# Fitting a two-helix minibinder to a nitrogen fixation protein

How does a small protein hold on to a surface that mixes oily side chains with exposed backbone? Nonpolar groups favor burial, while backbone groups that give up water need new hydrogen-bond partners. That was the problem posed by our target, a nitrogen fixation protein from Streptomycetaceae.

Target sequence: MPQDQADDGAELLCPSAPADAAGAVLIGVVAGTPGAPRVTPTAHAMPVTLEITELARPASSGEVFRVAAPCRTSGCAHFKKSACQIASRSAVLLDEVVSELPRCPIRAQCRWFHQEGPSLCRRCPQIVTEQHRPSSEMLRIVNETDPPPGPSAGGDRGPSQ

Starting binder, 63 residues: PSDEEILKYVVEHWLETQRDAGKSYEEVREGFKKFMAFLIKVHLLKGVDPDKVFEEMYKKVFQ

A model of the two together, with the target as the first chain:
Amino acid sequence: MPQDQADDGAELLCPSAPADAAGAVLIGVVAGTPGAPRVTPTAHAMPVTLEITELARPASSGEVFRVAAPCRTSGCAHFKKSACQIASRSAVLLDEVVSELPRCPIRAQCRWFHQEGPSLCRRCPQIVTEQHRPSSEMLRIVNETDPPPGPSAGGDRGPSQ
Amino acid sequence: PSDEEILKYVVEHWLETQRDAGKSYEEVREGFKKFMAFLIKVHLLKGVDPDKVFEEMYKKVFQ
């Protein structure tokens, strides 16, 4: 009966984990262009093996693959105030990039789905764990405060704005 | 997604990561065969022969 506590939250999966995380499973492959990445889900989660990680080298595995692993909660730098800040910021800063709920091999166990619901799932395909050339929005999601290194977003707002 | 969409969106992206990392032609050719075999193994790509598509895709990405 008392199984819907923080312990159940600790069993949730981070859908954007490092390939070397304990319990890591492959759930997708990065697609699209560097400026418009789109993760394509695999049909099912599968163990991350050395053979898989070698396919990406010398690029990092996070640039080529989407990996899930148990959410570390307080052990994760991005987990604060009982919530994943990557998920929270993504829900605010990113646009939806698909109109339908994408297939996901881990949705029932996903920290991001549990926290933000299906609207984040429609944003999730654009998120790359170790993006080589991140967008200004992705930099704000990861780093919170510093200006992006590229041109300012919203440059069509006109002068004095 | 069709094989054409997987080639265009997944495999081209992979080629771009290899180009940006500075891999030689031969290194890319070897890795391409393995990556394509993996995509077939996980059912993202159905029946594309790597040897028949490599040169066109390499040229497109590496120009």

The binder's first helix ran from target Gly32 toward Pro58, and its second covered a nonpolar patch including target Leu26, Ile52, Leu55 and Phe65. Each round compared a variant with the reference, the best design up to that point. All structures and effects of sequence changes were computed, not measured.

## Round 1: Tyr9→Arg

For Tyr9→Arg, predicted affinity was higher than the reference's. In the first helix, tyrosine had rested on target Gly32 and shared a backbone hydrogen bond with it. Arginine lost that bond but lay against both Ala31 and Gly32, while binder Ile6 reached target Thr40. The wider packing may have helped, and this variant became the reference.

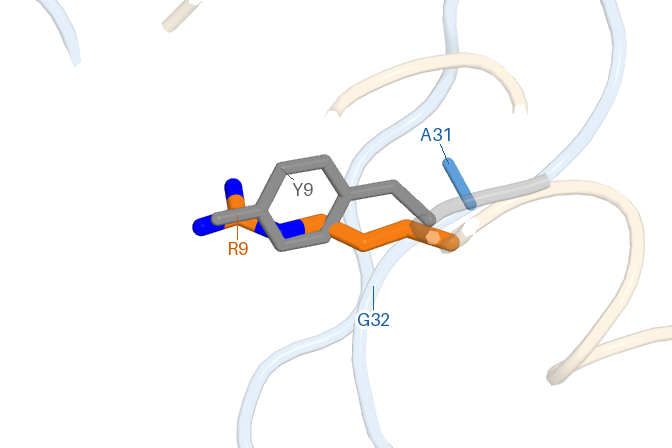
Tyr9→Arg beside target Ala31 and Gly32, with the old side chain gray, the new one orange and target residues blue. The close-ups each come from a single predicted structure, whose polar contacts are dashed; a bond that most other predictions lack is treated as absent in the text.

## Round 2: Gln18→Trp

In the Gln18→Trp variant, the modelled interaction was weakened. Late in the first helix, glutamine had hydrogen-bonded to the backbone of target Ala56; tryptophan bonded to Leu55 instead. A rigid ring perhaps fitted less well than a flexible amide, and glutamine stayed.

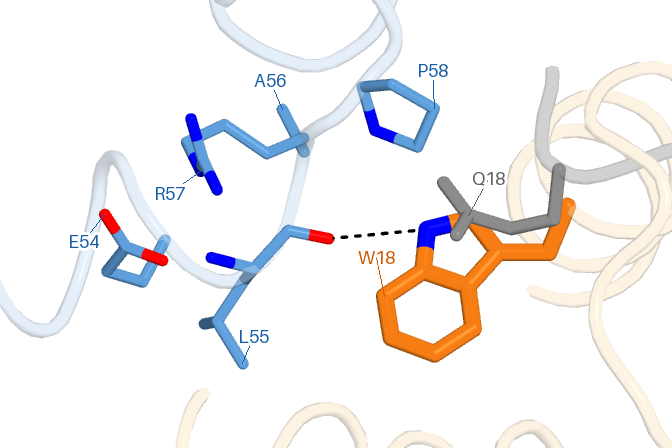
Gln18→Trp with target Leu55, Ala56 and Arg57.

## Round 3: Gln18→Arg and Leu44→Gly

Together, Gln18→Arg and Leu44→Gly sharply reduced predicted affinity. Arginine traded the target's Ala56 backbone for those of Leu55 and Arg57. In the loop after the second helix, glycine gave up leucine's contact with target Val29, and binder Phe35 also left target Phe65. Either replacement could have been responsible, and neither was kept.

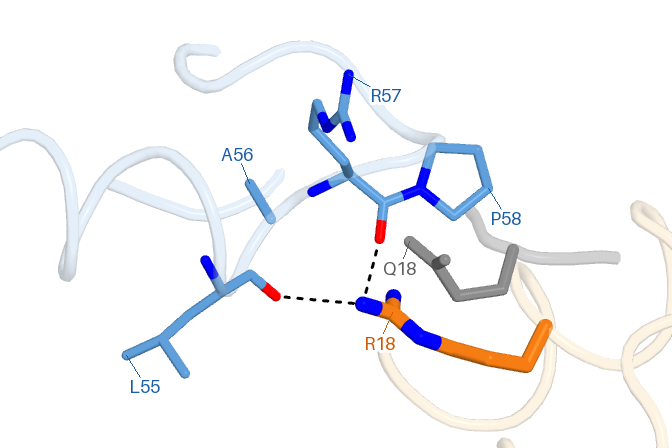
Gln18→Arg with target Leu55, Ala56 and Arg57.

## Round 4: Thr17→Ser and Leu44→Gly

The pair Thr17→Ser and Leu44→Gly underperformed the reference in predicted binding. Threonine, in the first helix, had nestled against target Glu63 and Val64; serine, lacking its methyl group, only grazed Ala59. Target Val29 again lost its leucine partner, and binder Gln18 lost its bond. Thinner packing was a plausible cause, and the pair was dropped.

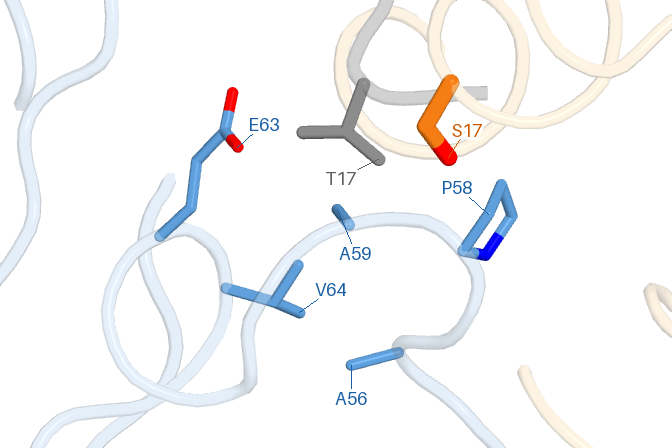
Thr17→Ser with target Ala59, Glu63 and Val64.

## Round 5: Gln18→His

For Gln18→His, predicted affinity was far lower than the reference's. Like arginine, histidine bonded to the backbone of target Leu55 and Arg57 instead of Ala56. This suggested that geometry mattered more than simply forming hydrogen bonds. Glutamine remained.

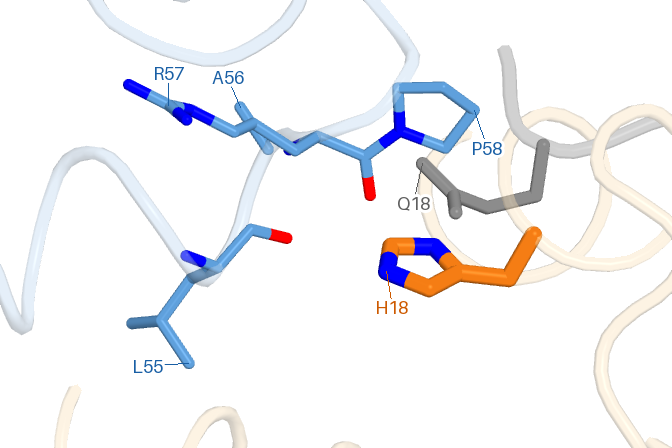
Gln18→His with target Leu55, Ala56 and Arg57.

## Round 6: Lys23→Met

In the Lys23→Met variant, the modelled interaction was strengthened. This residue, in the loop between the helices, lost its bond to the target's Arg57 backbone but stayed against Pro58, while binder Thr17 gained target Ala59. Methionine may have covered the proline without the cost of partly burying a charge. It joined the reference.

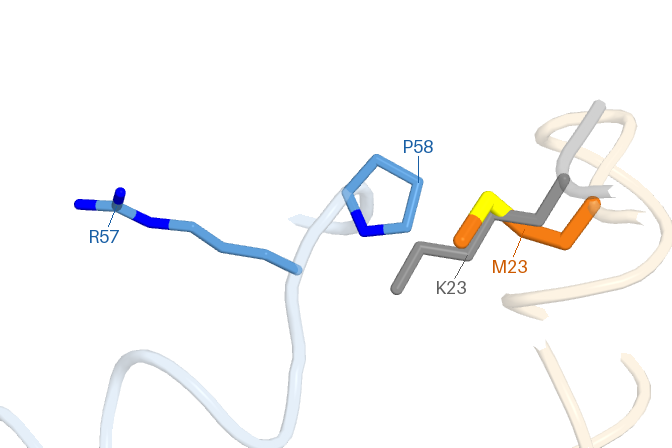
Lys23→Met with target Arg57 and Pro58.

## Round 7: Thr17→Pro

The Thr17→Pro replacement greatly reduced predicted affinity. Proline still met target Ala59 but lost Glu63, and neighboring binder Gln18 lost its bond to target Ala56. Having no backbone amide hydrogen, proline probably distorted the helix. It was discarded.

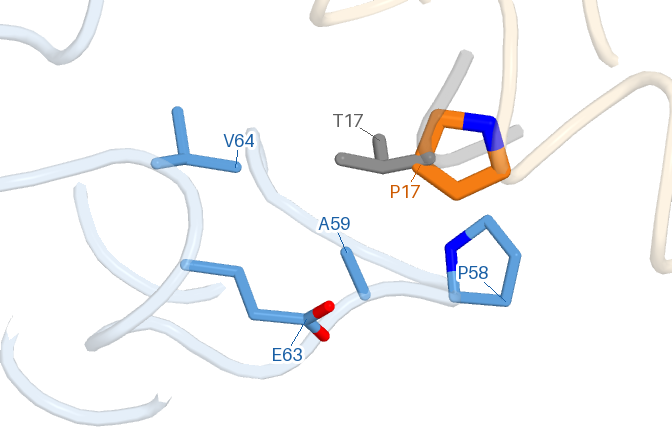
Thr17→Pro with target Ala59 and Glu63.

## Round 8: Val10→Gly and Glu16→Tyr

The first-helix pair Val10→Gly and Glu16→Tyr outperformed the reference in predicted binding. Glycine only brushed target Ala31, where valine had packed, and tyrosine took over glutamate's contact with target Pro34. Binder His13 gained a backbone bond to target Gly32, and binder Leu39 replaced Leu44 against target Val29.

Aromatic rings stack well on proline, and glycine may have let the helix settle closer, but their contributions could not be separated. Both were carried forward.

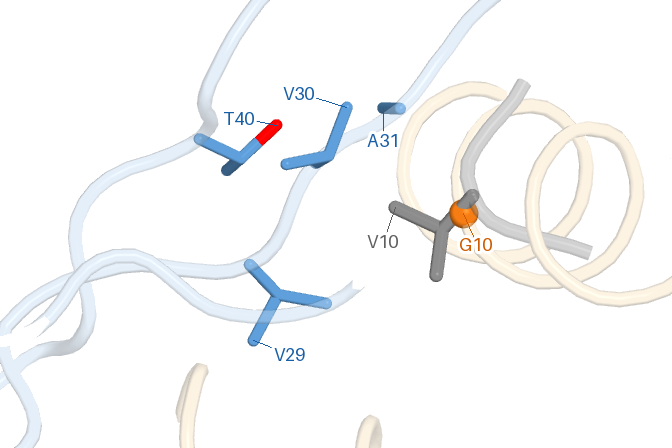
Val10→Gly with target Val30 and Ala31.

## Round 9: His13→Tyr and Leu39→Trp

For His13→Tyr with Leu39→Trp, predicted affinity was far lower than the reference's. Tyrosine extended along the target loop to Thr33, Pro34 and Pro37, and tryptophan, in the second helix, added target Ala31 and Thr40. Yet binder Gln18 and Phe35 lost target Ala56 and Phe65, respectively. The added bulk may have levered them away, and the reference stood.

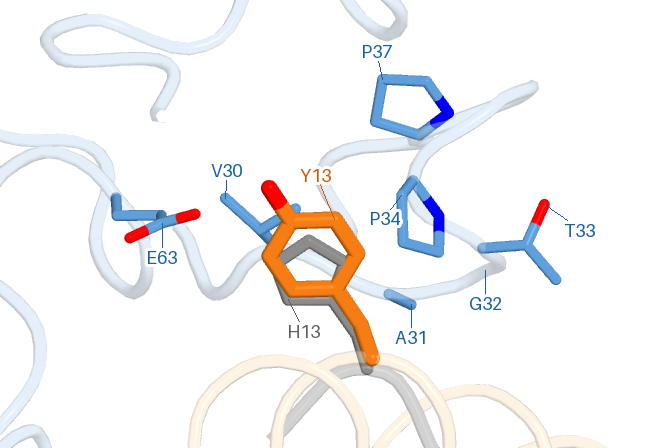
His13→Tyr with target Gly32, Thr33, Pro34 and Pro37.

## Round 10: Gly10→Met and Thr17→Tyr

In the variant with Gly10→Met and Thr17→Tyr, the modelled interaction was weakened. Methionine reached target Val29, Ala31 and Thr40, and tyrosine retained threonine's partners. However, binder His13 left target Glu63, and binder Gln18 lost its bond. Crowding again seemed possible, and neither replacement was retained.

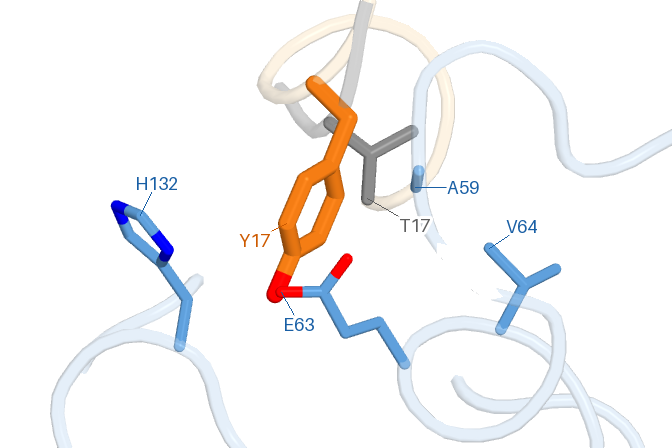
Thr17→Tyr with target Ala59, Glu63 and Val64.

## Round 11: Phe35→Tyr

The Phe35→Tyr replacement was about neutral for predicted affinity. This second-helix ring stayed on target Leu55, Val64 and Phe65, while its contact with target Val29 passed to binder Phe38. The patch apparently tolerated a hydroxyl, but the reference kept phenylalanine.

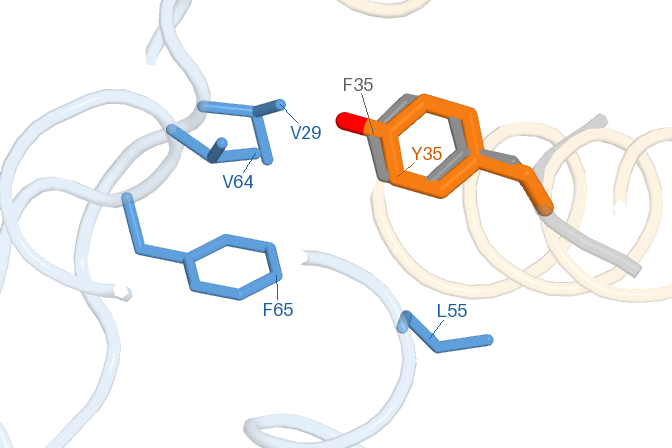
Phe35→Tyr with target Val29, Leu55, Val64 and Phe65.

## Round 12: Arg9→Ser and Lys34→Trp

The pair Arg9→Ser and Lys34→Trp roughly matched the reference in predicted binding. By now Arg9 had a backbone bond to target Gly32, which serine preserved and supplemented through its side chain. In the second helix, tryptophan merely skimmed target Leu55, as lysine had, so it probably buried little. Neither was adopted.

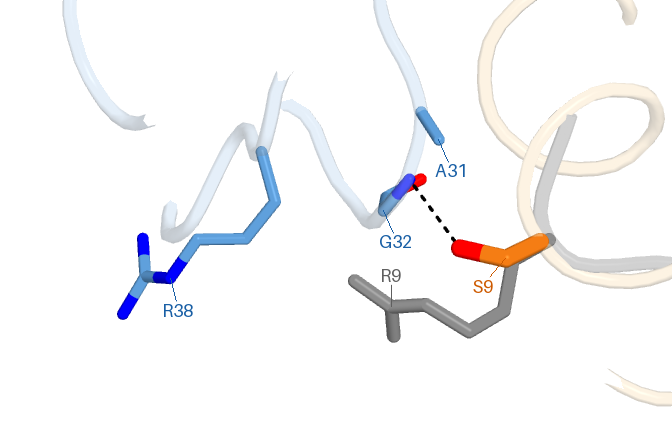
Arg9→Ser with target Ala31, Gly32 and Arg38.

## Round 13: His43→Asn and Leu44→Asn

For His43→Asn with Leu44→Asn, predicted affinity was lower than the reference's. At the end of the second helix, histidine had leaned on target Val29 and Thr40 and bonded to the Pro41 backbone, while leucine touched target Ala43. The small, polar asparagines gave up nearly all of this, a likely reason for the decline. Both were dropped.

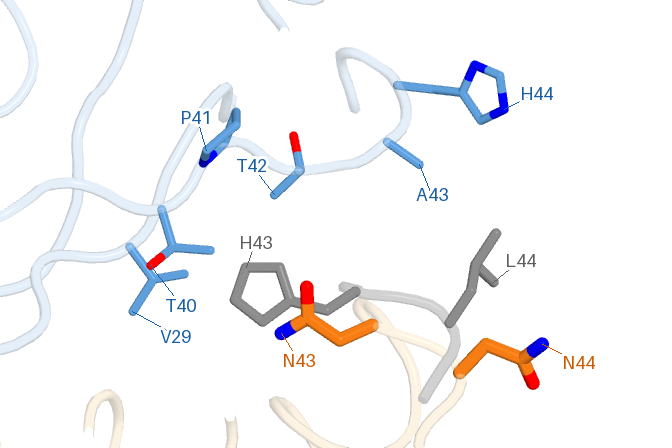
His43→Asn and Leu44→Asn with target Val29, Thr40, Pro41 and Ala43.

## Round 14: His13→Ile and His43→Asp

In the variant with His13→Ile and His43→Asp, the modelled interaction was essentially preserved. Aspartate made no lasting contact. Isoleucine lost target Glu63 and the Gly32 bond but reached Thr33 and Pro34, as did binder Glu12. Binder Lys8 took over Arg9's backbone bond. Gains may have offset losses, and the reference was unchanged.

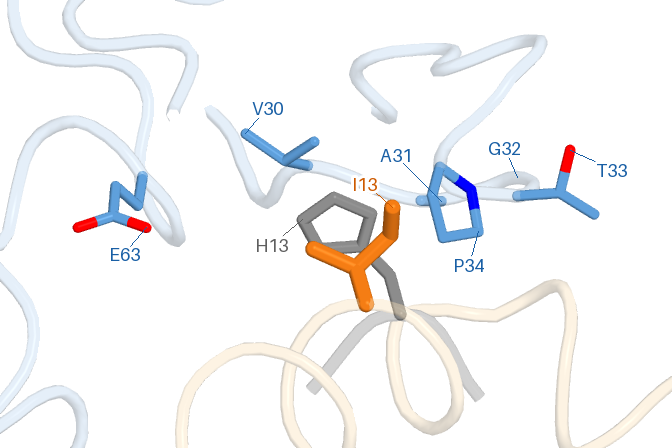
His13→Ile with target Gly32, Thr33, Pro34 and Glu63.

## Round 15: Phe38→Leu

The Phe38→Leu replacement had little effect on predicted affinity. In the second helix, leucine lost target Leu26 but still covered Ile52, Leu55 and Phe65. An aromatic ring thus seemed dispensable, though phenylalanine stayed.

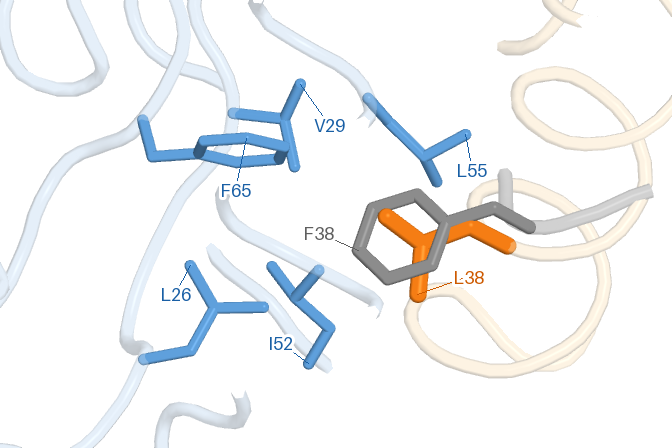
Phe38→Leu with target Leu26, Ile52, Leu55 and Phe65.

## Round 16: Gly10→Phe and Gln18→Asp

The pair Gly10→Phe and Gln18→Asp fell far short of the reference in predicted binding. Phenylalanine reached target Val29, Ala31 and Thr40, but aspartate lost target Ala56, and binder Phe35 left target Phe65. Aspartate is shorter than glutamine and lacks its side-chain hydrogen-bond donor, although bulk at position 10 could also have hurt. Neither was kept.

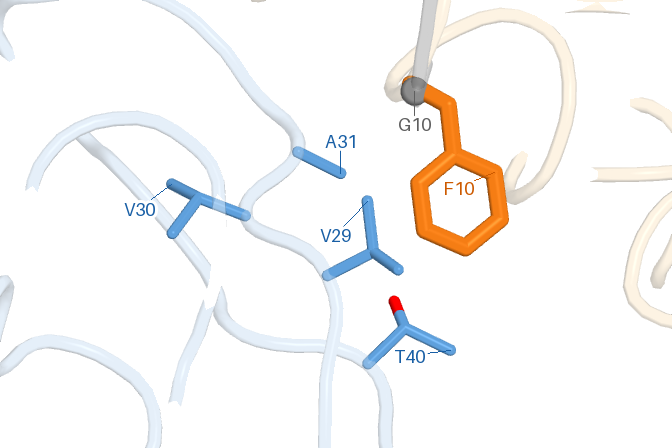
Gly10→Phe with target Val29, Ala31 and Thr40.

## Round 17: Glu12→Thr and Tyr16→Asn

For Glu12→Thr with Tyr16→Asn, predicted affinity was lower than the reference's. Neither new residue held on to the target, and binder Arg9 and His13 lost their backbone bonds to target Gly32. Glutamate had hardly touched this loop, so removing the ring from target Pro34 was the likelier, though unproven, cause. The pair was set aside.

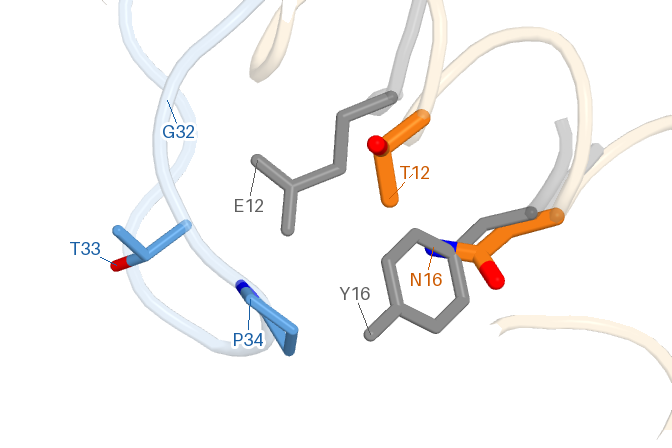
Tyr16→Asn and Glu12→Thr with target Gly32, Thr33 and Pro34.

## Round 18: Phe38→Tyr

In the Phe38→Tyr variant, the modelled interaction was about the same. Tyrosine kept phenylalanine's partners and added target Glu51. Binder Gln18 lost its bond to target Ala56 at no evident cost, a caution against blaming earlier declines on that bond alone. The reference stood.

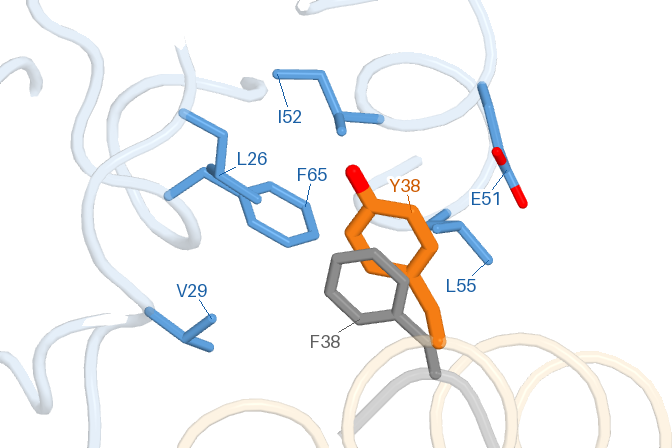
Phe38→Tyr with target Leu26, Glu51, Ile52, Leu55 and Phe65.

## What the predictions favored

The best variant came from round 8 and carried Tyr9→Arg, Val10→Gly, Glu16→Tyr and Lys23→Met. Its predicted binding ranked far above the start's, and its interface was modelled with confidence.

Final binder: PSDEEILKRGVEHWLYTQRDAGMSYEEVREGFKKFMAFLIKVHLLKGVDPDKVFEEMYKKVFQ

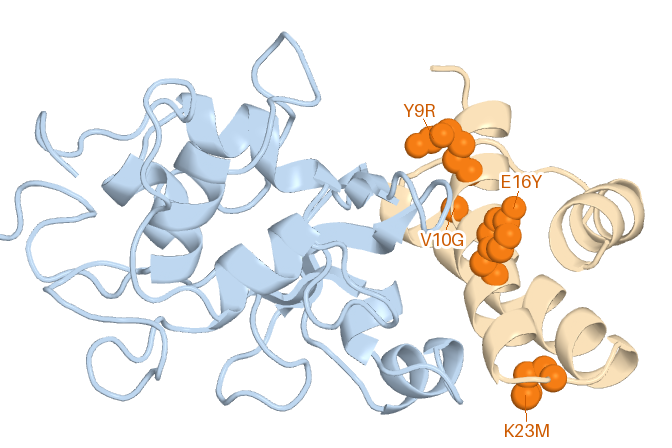
The final complex, with the target pale blue, the binder pale orange and side chains that differ from the start as orange spheres.

So what did this target want? Over its nonpolar patch, the predictions favored sizeable, mostly nonpolar side chains: phenylalanine or tyrosine at binder position 35, and either of those or leucine at 38. Over target Pro34 and Pro58, they favored uncharged cover from binder Tyr16 (introduced together with Gly10) and Met23. Backbone bonds to target Gly32 came from binder positions 9 and 13, where the side chains had some latitude.

The predictions also favored binder Thr17 against target Ala59 and Glu63, and the slender amide of binder Gln18 beside target Ala56, over every alternative tried. They argued against proline at 17 and, on the evidence of paired replacements only, against bulk at 10, large rings at 13 and 39 together, and trading binder Leu44 for glycine or asparagine.